User: What surface does this 64-residue minibinder cover on its target, a DUF4296 domain-containing protein from Thermoflavifilum?

Target: MHWIYAVACLIMIAGCKHHERVPKSYIQPEEMKNILLDMQAAQAYVDNMPYDSLHPRQEKLKYYYQQILELYHLNHQQFMRSYEYYVMHPVIMKMVYDSLLADVKRRQVIVDSLLIKKRFQHPIEK

Starting binder: FKTGPMSLKDIKESMEEGGKFLNELQKQYDEAEDSDTDLKADLKRQMIETIALIFADMEKVLFS

The two are predicted to dock like this:
Amino acid sequence: MHWIYAVACLIMIAGCKHHERVPKSYIQPEEMKNILLDMQAAQAYVDNMPYDSLHPRQEKLKYYYQQILELYHLNHQQFMRSYEYYVMHPVIMKMVYDSLLADVKRRQVIVDSLLIKKRFQHPIEK
Amino acid sequence: FKTGPMSLKDIKESMEEGGKFLNELQKQYDEAEDSDTDLKADLKRQMIETIALIFADMEKVLFS
């Protein structure tokens, strides 16, 4: 008999604290964060490429964005619909943005450590 | 060719700037009286516009 009350208490606690759920038909926040980070990384990668008049920047970005969506098993329309939902709920999008920025900062620390290690491996040969 | 370290730094700096502005908007939104619906709607609109600027290149390519 008191197990029913314990189950009811757990449901009420979970429901009280997080009201801003993303509907299941949309991309969930952790996956949206990872997609947006990959999109930003692709943009930065393209922007650091040598100039190529045969492959304009926008065509390169379109190619990489499509590859990213395929990696996540998404088509263009599925992503656009979910992205529009997040933009219309900017408090939720800010939470995703903050998590994304934390991931960028963590990756920067790793990269900086590798660059320092690489420099110390060959400083004398110069 | 230029490497990911420079690109990652540019992403970090741009996203930190956008994040700072979004943090200020969020703070003002949280501090606003719930009855001041015009102010809250304006702050929400500003957050939406800021997000669109941050991801402008992605939006341009995907919506074109």

Expert: Its two helices cover a helical surface where the target's Leu36, Tyr65, Tyr83, Met93 and Tyr97 offer hydrophobic packing, alongside charged Arg57, Lys94 and Lys105. All structures and binding outcomes here are computed, not measured. Each design is compared with the parent sequence, the best so far, and only mutations that improve on it carry forward.

User: Does the binder do worse than the parent sequence after Pro5Tyr and Met15Phe?

Expert: Yes, predicted binding is worse. In the binder's opening loop, Tyr5 keeps proline's contacts and adds a hydrogen bond to target Asp112. In helix 1, Phe15 retains target Tyr97 and Leu100 and reaches Gln40. Packing against target Lys94 and His76 diminishes elsewhere, but this pair alone cannot assign blame.

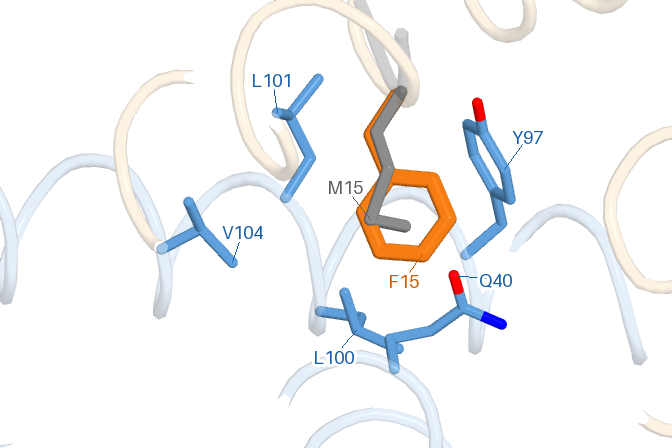
Met15Phe, with the old side chain gray, the new one orange, and target residues including Gln40, Tyr97 and Leu100 blue. Each close-up shows one of several predicted models, with close polar atoms joined by dashes; the text counts only contacts that most of the models share.

User: The Lys44Ile design and the parent sequence bind about equally. True or false?

Expert: False; it is predicted to bind far worse. Lys44 in binder helix 2 rests against target Pro90. The variant cannot be placed reliably, so its contacts offer no explanation.

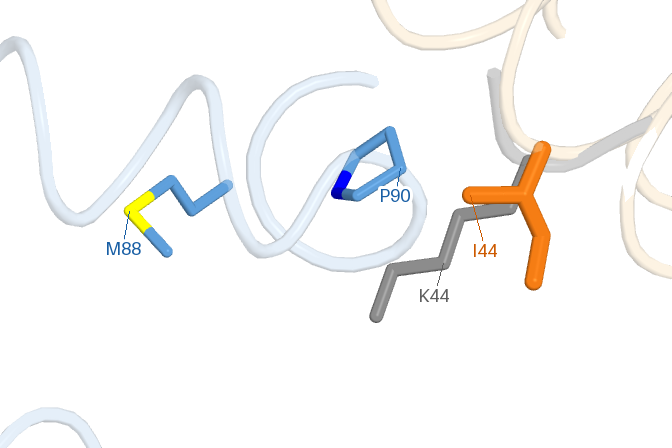
Lys44Ile, overlaid on the parent's pose, near target Met88 and Pro90.

User: Does Met15Phe alone improve or worsen binding?

Expert: It greatly worsens predicted binding. The ring again adds target Gln40, while binder Met47 and Leu62 lose packing against target Lys94 and His76, respectively. Flexible methionine may fit better than a rigid ring, and Pro5Tyr apparently softens the penalty in the paired design.

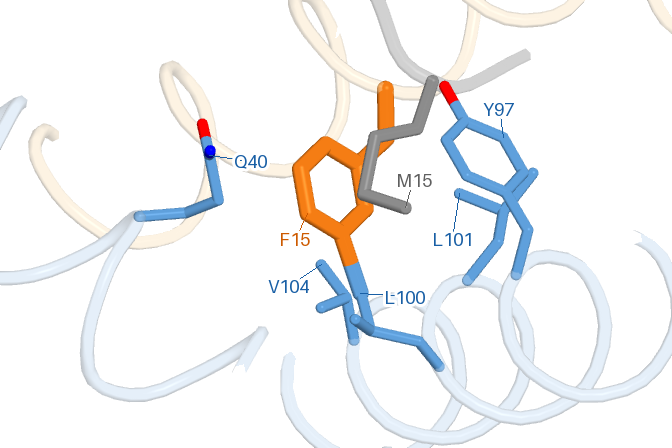
Met15Phe among target Gln40, Tyr97 and Leu100.

User: After Ile51Trp, how well does it bind?

Expert: Less well, the prediction suggests. This helix 2 position keeps target Met93 but trades Pro90 for Val87 and Tyr97. Contacts shift along both binder helices, so the bulky indole may disturb their seating.

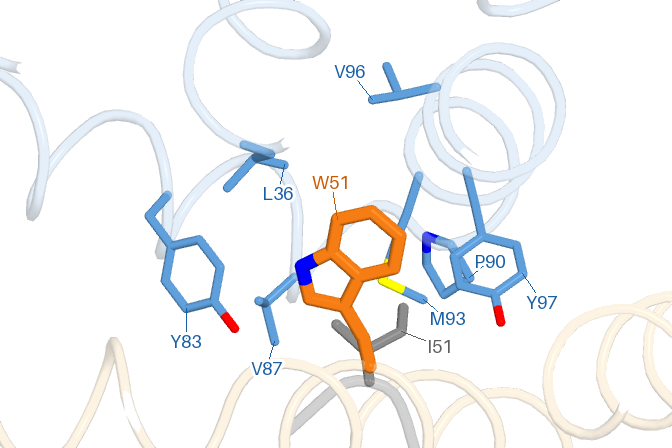
Ile51Trp near target Val87, Pro90, Met93 and Tyr97.

User: Is it a worse binder after Asn23His?

Expert: No, predicted binding is about the same. Asn23 in binder helix 1 hydrogen-bonds to target Lys94, which histidine only grazes. That bond seems dispensable.

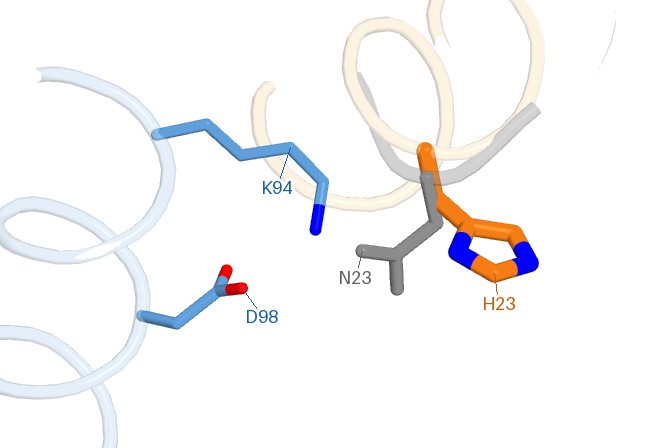
Asn23His beside target Lys94 and Asp98.

User: Lys2Leu with Met47Gln leaves binding about equal. True or false?

Expert: True, as modelled. Binder loop position 2 moves from target Asn48 to Ala41, and its neighbor Phe1 gains target Tyr64 and Ile68. In helix 2, Gln47 keeps target Pro90 but loses Lys94. The gains and losses may cancel.

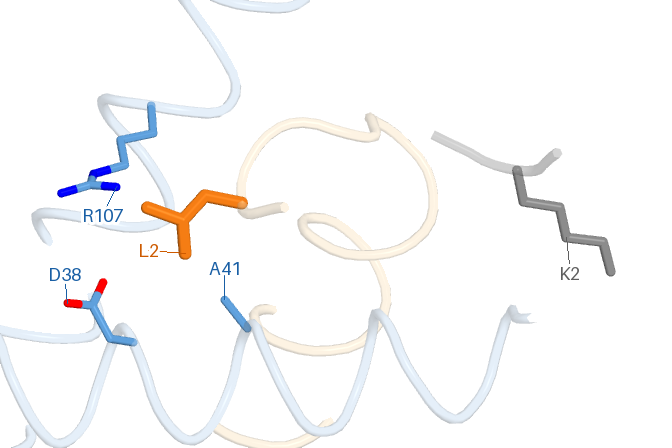
Lys2Leu, with the parent overlaid on the new pose, near target Asp38, Ala41 and Arg107.

User: Can you tell me whether Ile54Val improves or worsens binding?

Expert: It improves predicted binding and enters the parent sequence. Both side chains contact target Tyr97 from helix 2, but binder Met15 now reaches target Leu101, and binder Phe55 reaches target Leu100. Although some packing is lost elsewhere, removing a methyl-sized bulge may let these neighbors settle.

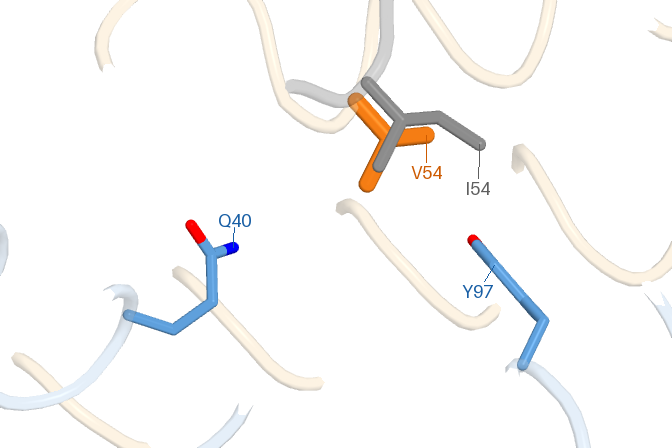
Ile54Val beside target Gln40 and Tyr97.

User: How well does it bind after Glu16Met?

Expert: About as well as before, by prediction. Methionine in helix 1 still lies against target Lys105 but gives up the salt bridge and the contact with target Leu101. Salt bridges often contribute little where water competes for the charges.

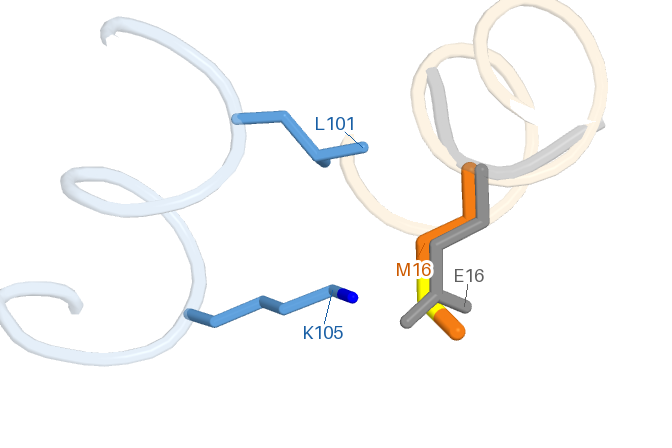
Glu16Met near target Leu101 and Lys105.

User: Does Leu22Gln make it worse than the parent sequence?

Expert: Yes, predicted binding is far worse. Leu22 in binder helix 1 nestles against target Lys94 and Tyr97, whereas glutamine merely brushes the lysine. A polar amide probably replaces leucine poorly against an aromatic ring and lysine's hydrocarbon stem.

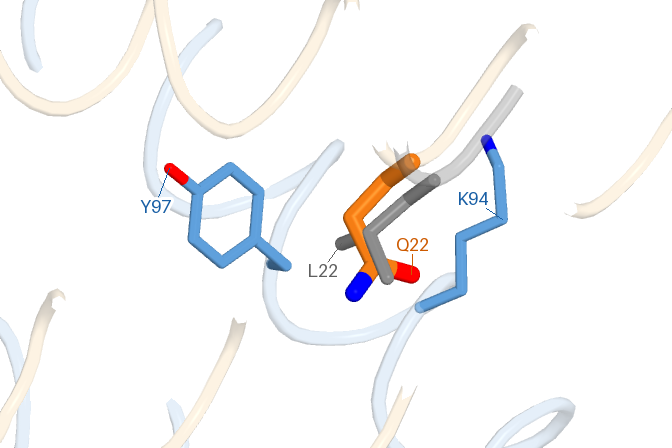
Leu22Gln beside target Lys94 and Tyr97.

User: The Gln26Tyr design binds about as well as the parent sequence. True or false?

Expert: True, according to the prediction. This helix 1 position keeps target Lys94 and adds Val91, but the extra packing brings no evident benefit.

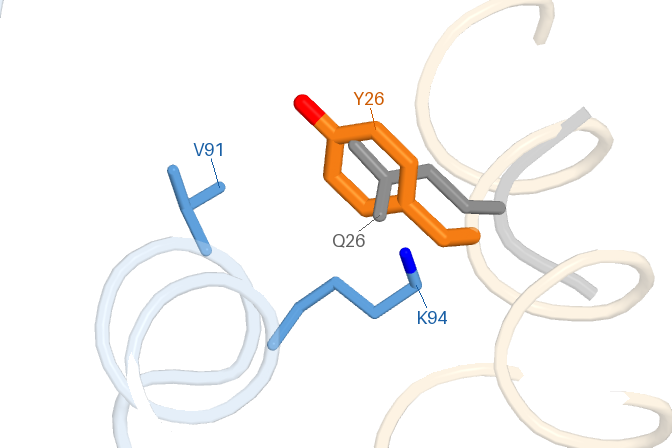
Gln26Tyr near target Val91 and Lys94.

User: With Val54 in the binder, does Asn23His improve or worsen binding?

Expert: Neither; the prediction is again neutral. Histidine gives up asparagine's hydrogen bond and packing with target Lys94, reinforcing the idea that neither matters much.

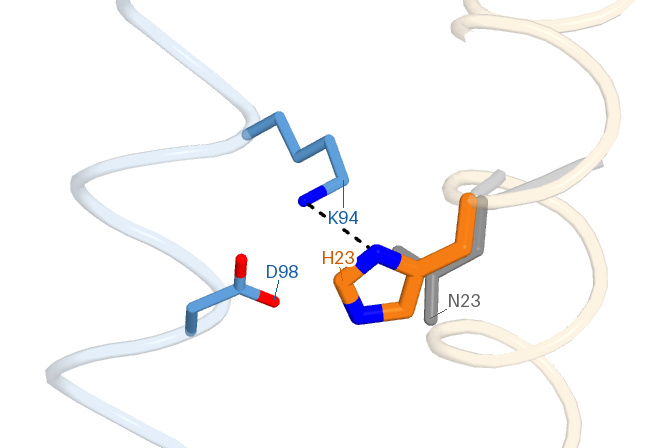
Asn23His, with the parent overlaid on the new pose, near target Lys94 and Asp98.

User: After Ile48Leu, how well does it bind?

Expert: It is expected to bind about as before. Either isomer touches target Val87 from helix 2, suggesting that this hydrophobic contact tolerates different branching.

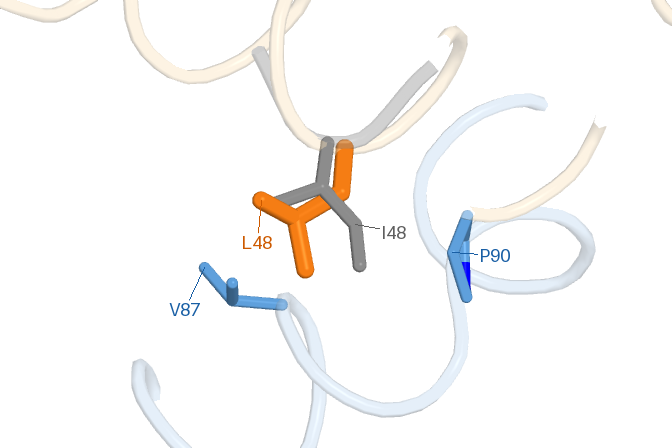
Ile48Leu beside target Val87 and Pro90.

User: Is binding worse after Ser14Asn and Gly19Gln?

Expert: No, it is predicted to be better, and both helix 1 mutations carry forward. Position 14 scarcely reaches target Tyr97 before or after. Binder Gly19 offers only a backbone hydrogen bond to that tyrosine, whereas glutamine hydrogen-bonds to target Asp98 and leans on Leu101. That makes Gly19Gln a plausible contributor, though neither mutation is tested alone.

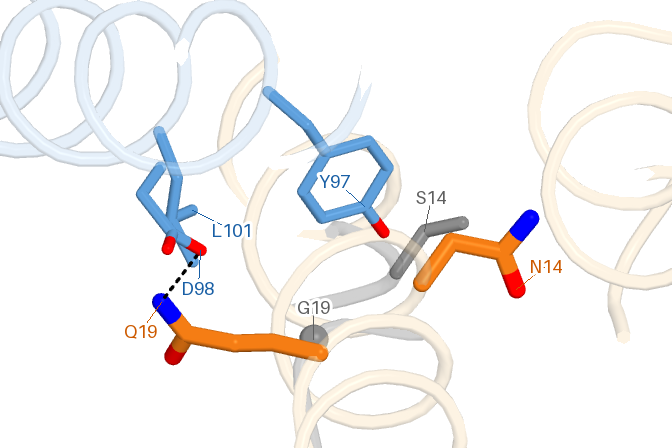
Gly19Gln and Ser14Asn near target Tyr97, Asp98 and Leu101.

User: The Glu59Asn design and this new parent sequence bind about equally. True or false?

Expert: False; it is predicted to bind better and becomes the parent sequence. Both residues, late in helix 2, touch and hydrogen-bond to target Tyr83. Nearby, binder Asp57 and Lys60 gain packing against target Arg57 and Gln58, while some hydrophobic contacts lapse elsewhere. A shorter, neutral side chain may sit more comfortably against the ring.

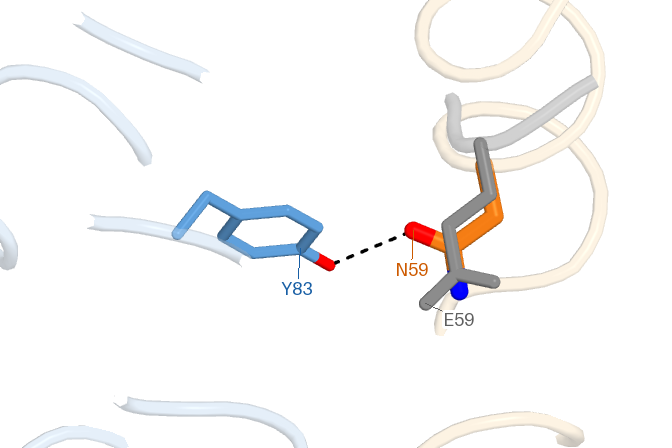
Glu59Asn beside target Tyr83.

User: Does Leu8Phe improve or worsen binding?

Expert: Neither, in the prediction. From helix 1, phenylalanine keeps target Val104, Arg107 and Gln108 and adds Ala41 and Ala44. There seems to be room for a ring, but no reward.

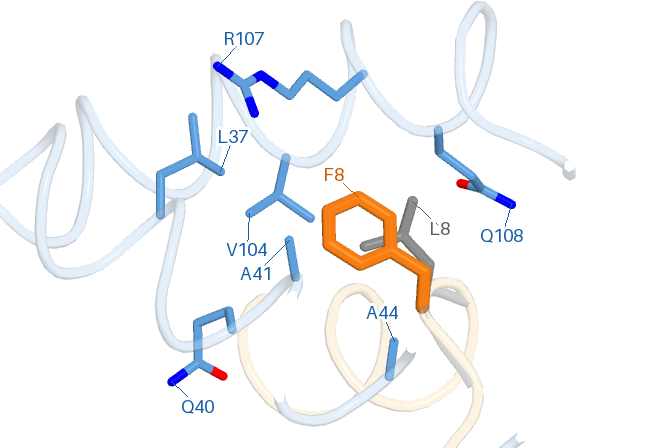
Leu8Phe among target Ala41, Ala44, Val104, Arg107 and Gln108.

User: How well does it bind after Gln19Tyr?

Expert: About as well as before, as modelled. Tyrosine keeps target Leu101, replaces the Asp98 hydrogen bond with packing, and makes a backbone hydrogen bond to target Tyr97. Covering this patch may matter more than any particular bond.

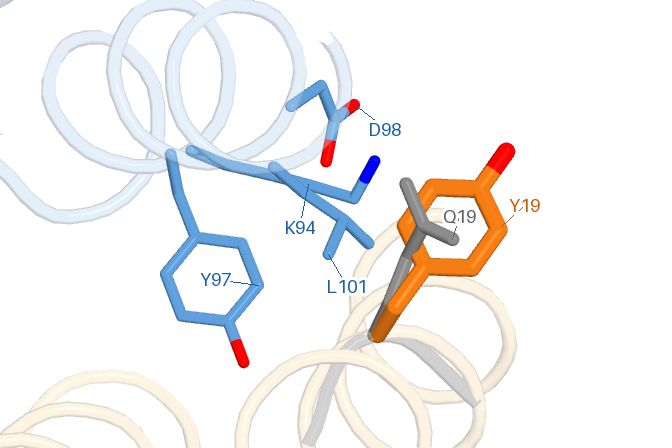
Gln19Tyr near target Tyr97, Asp98 and Leu101.

User: Is it a worse binder after Asn23Tyr?

Expert: No, predicted binding stays similar. Like histidine, tyrosine loses the hydrogen bond and only skims target Lys94, so this position looks permissive.

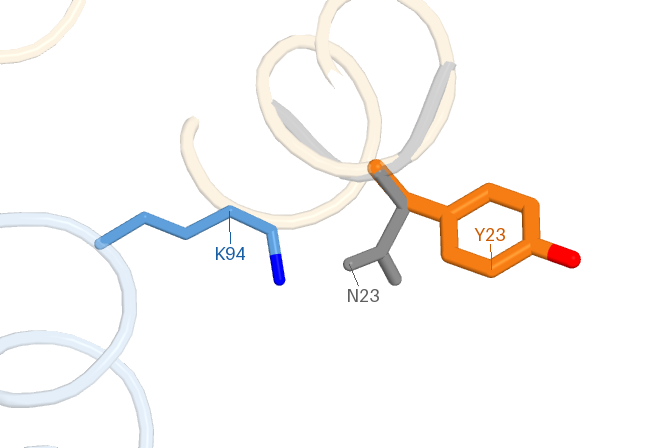
Asn23Tyr beside target Lys94.

User: On the current parent sequence, Lys44Ile leaves binding about equal. True or false?

Expert: True, the predictions are about equal. Isoleucine meets target Pro90 as lysine does. Its large penalty in the starting binder may reflect the surrounding sequence or that design's uncertain pose; the contacts do not settle it.

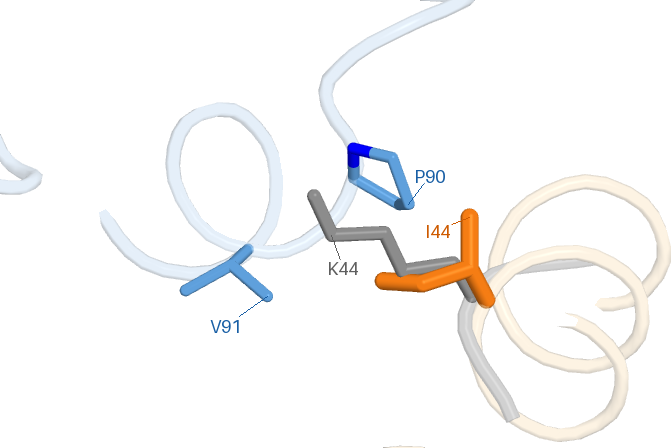
Lys44Ile near target Pro90 and Val91.

User: Which design ranks best overall?

Expert: The one carrying Ser14Asn, Gly19Gln, Ile54Val and Glu59Asn. It has a confidently modelled interface and is predicted to bind far better than the start.

Final binder: FKTGPMSLKDIKENMEEGQKFLNELQKQYDEAEDSDTDLKADLKRQMIETIALVFADMNKVLFS

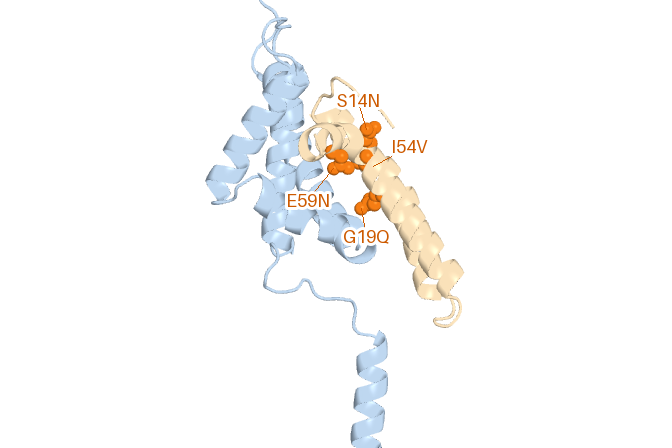
The final complex, with the target pale blue, the binder pale orange and the mutated side chains as orange spheres.

User: What does this target want from a binder?

Expert: The predictions favor a closely fitted hydrophobic core. Binder Met15, Leu22, Val54 and Phe55 gather around target Tyr97, with binder Ile51 against target Met93. Binder Met58, Val61, Leu62 and Phe63 cover the patch around target Tyr65 and Tyr83, though no mutation probes them.

Around that core, they favor neutral asparagine at binder position 59, and glutamine or tyrosine at 19 in combination with Asn14. Binder positions 8, 16, 23, 26 and 48 accept the substitutions tried without gain.

They disfavor phenylalanine at binder position 15, tryptophan at 51 and polar glutamine at 22. Aliphatic side chains fare better at all three, and at 54 the smaller valine is preferred to isoleucine.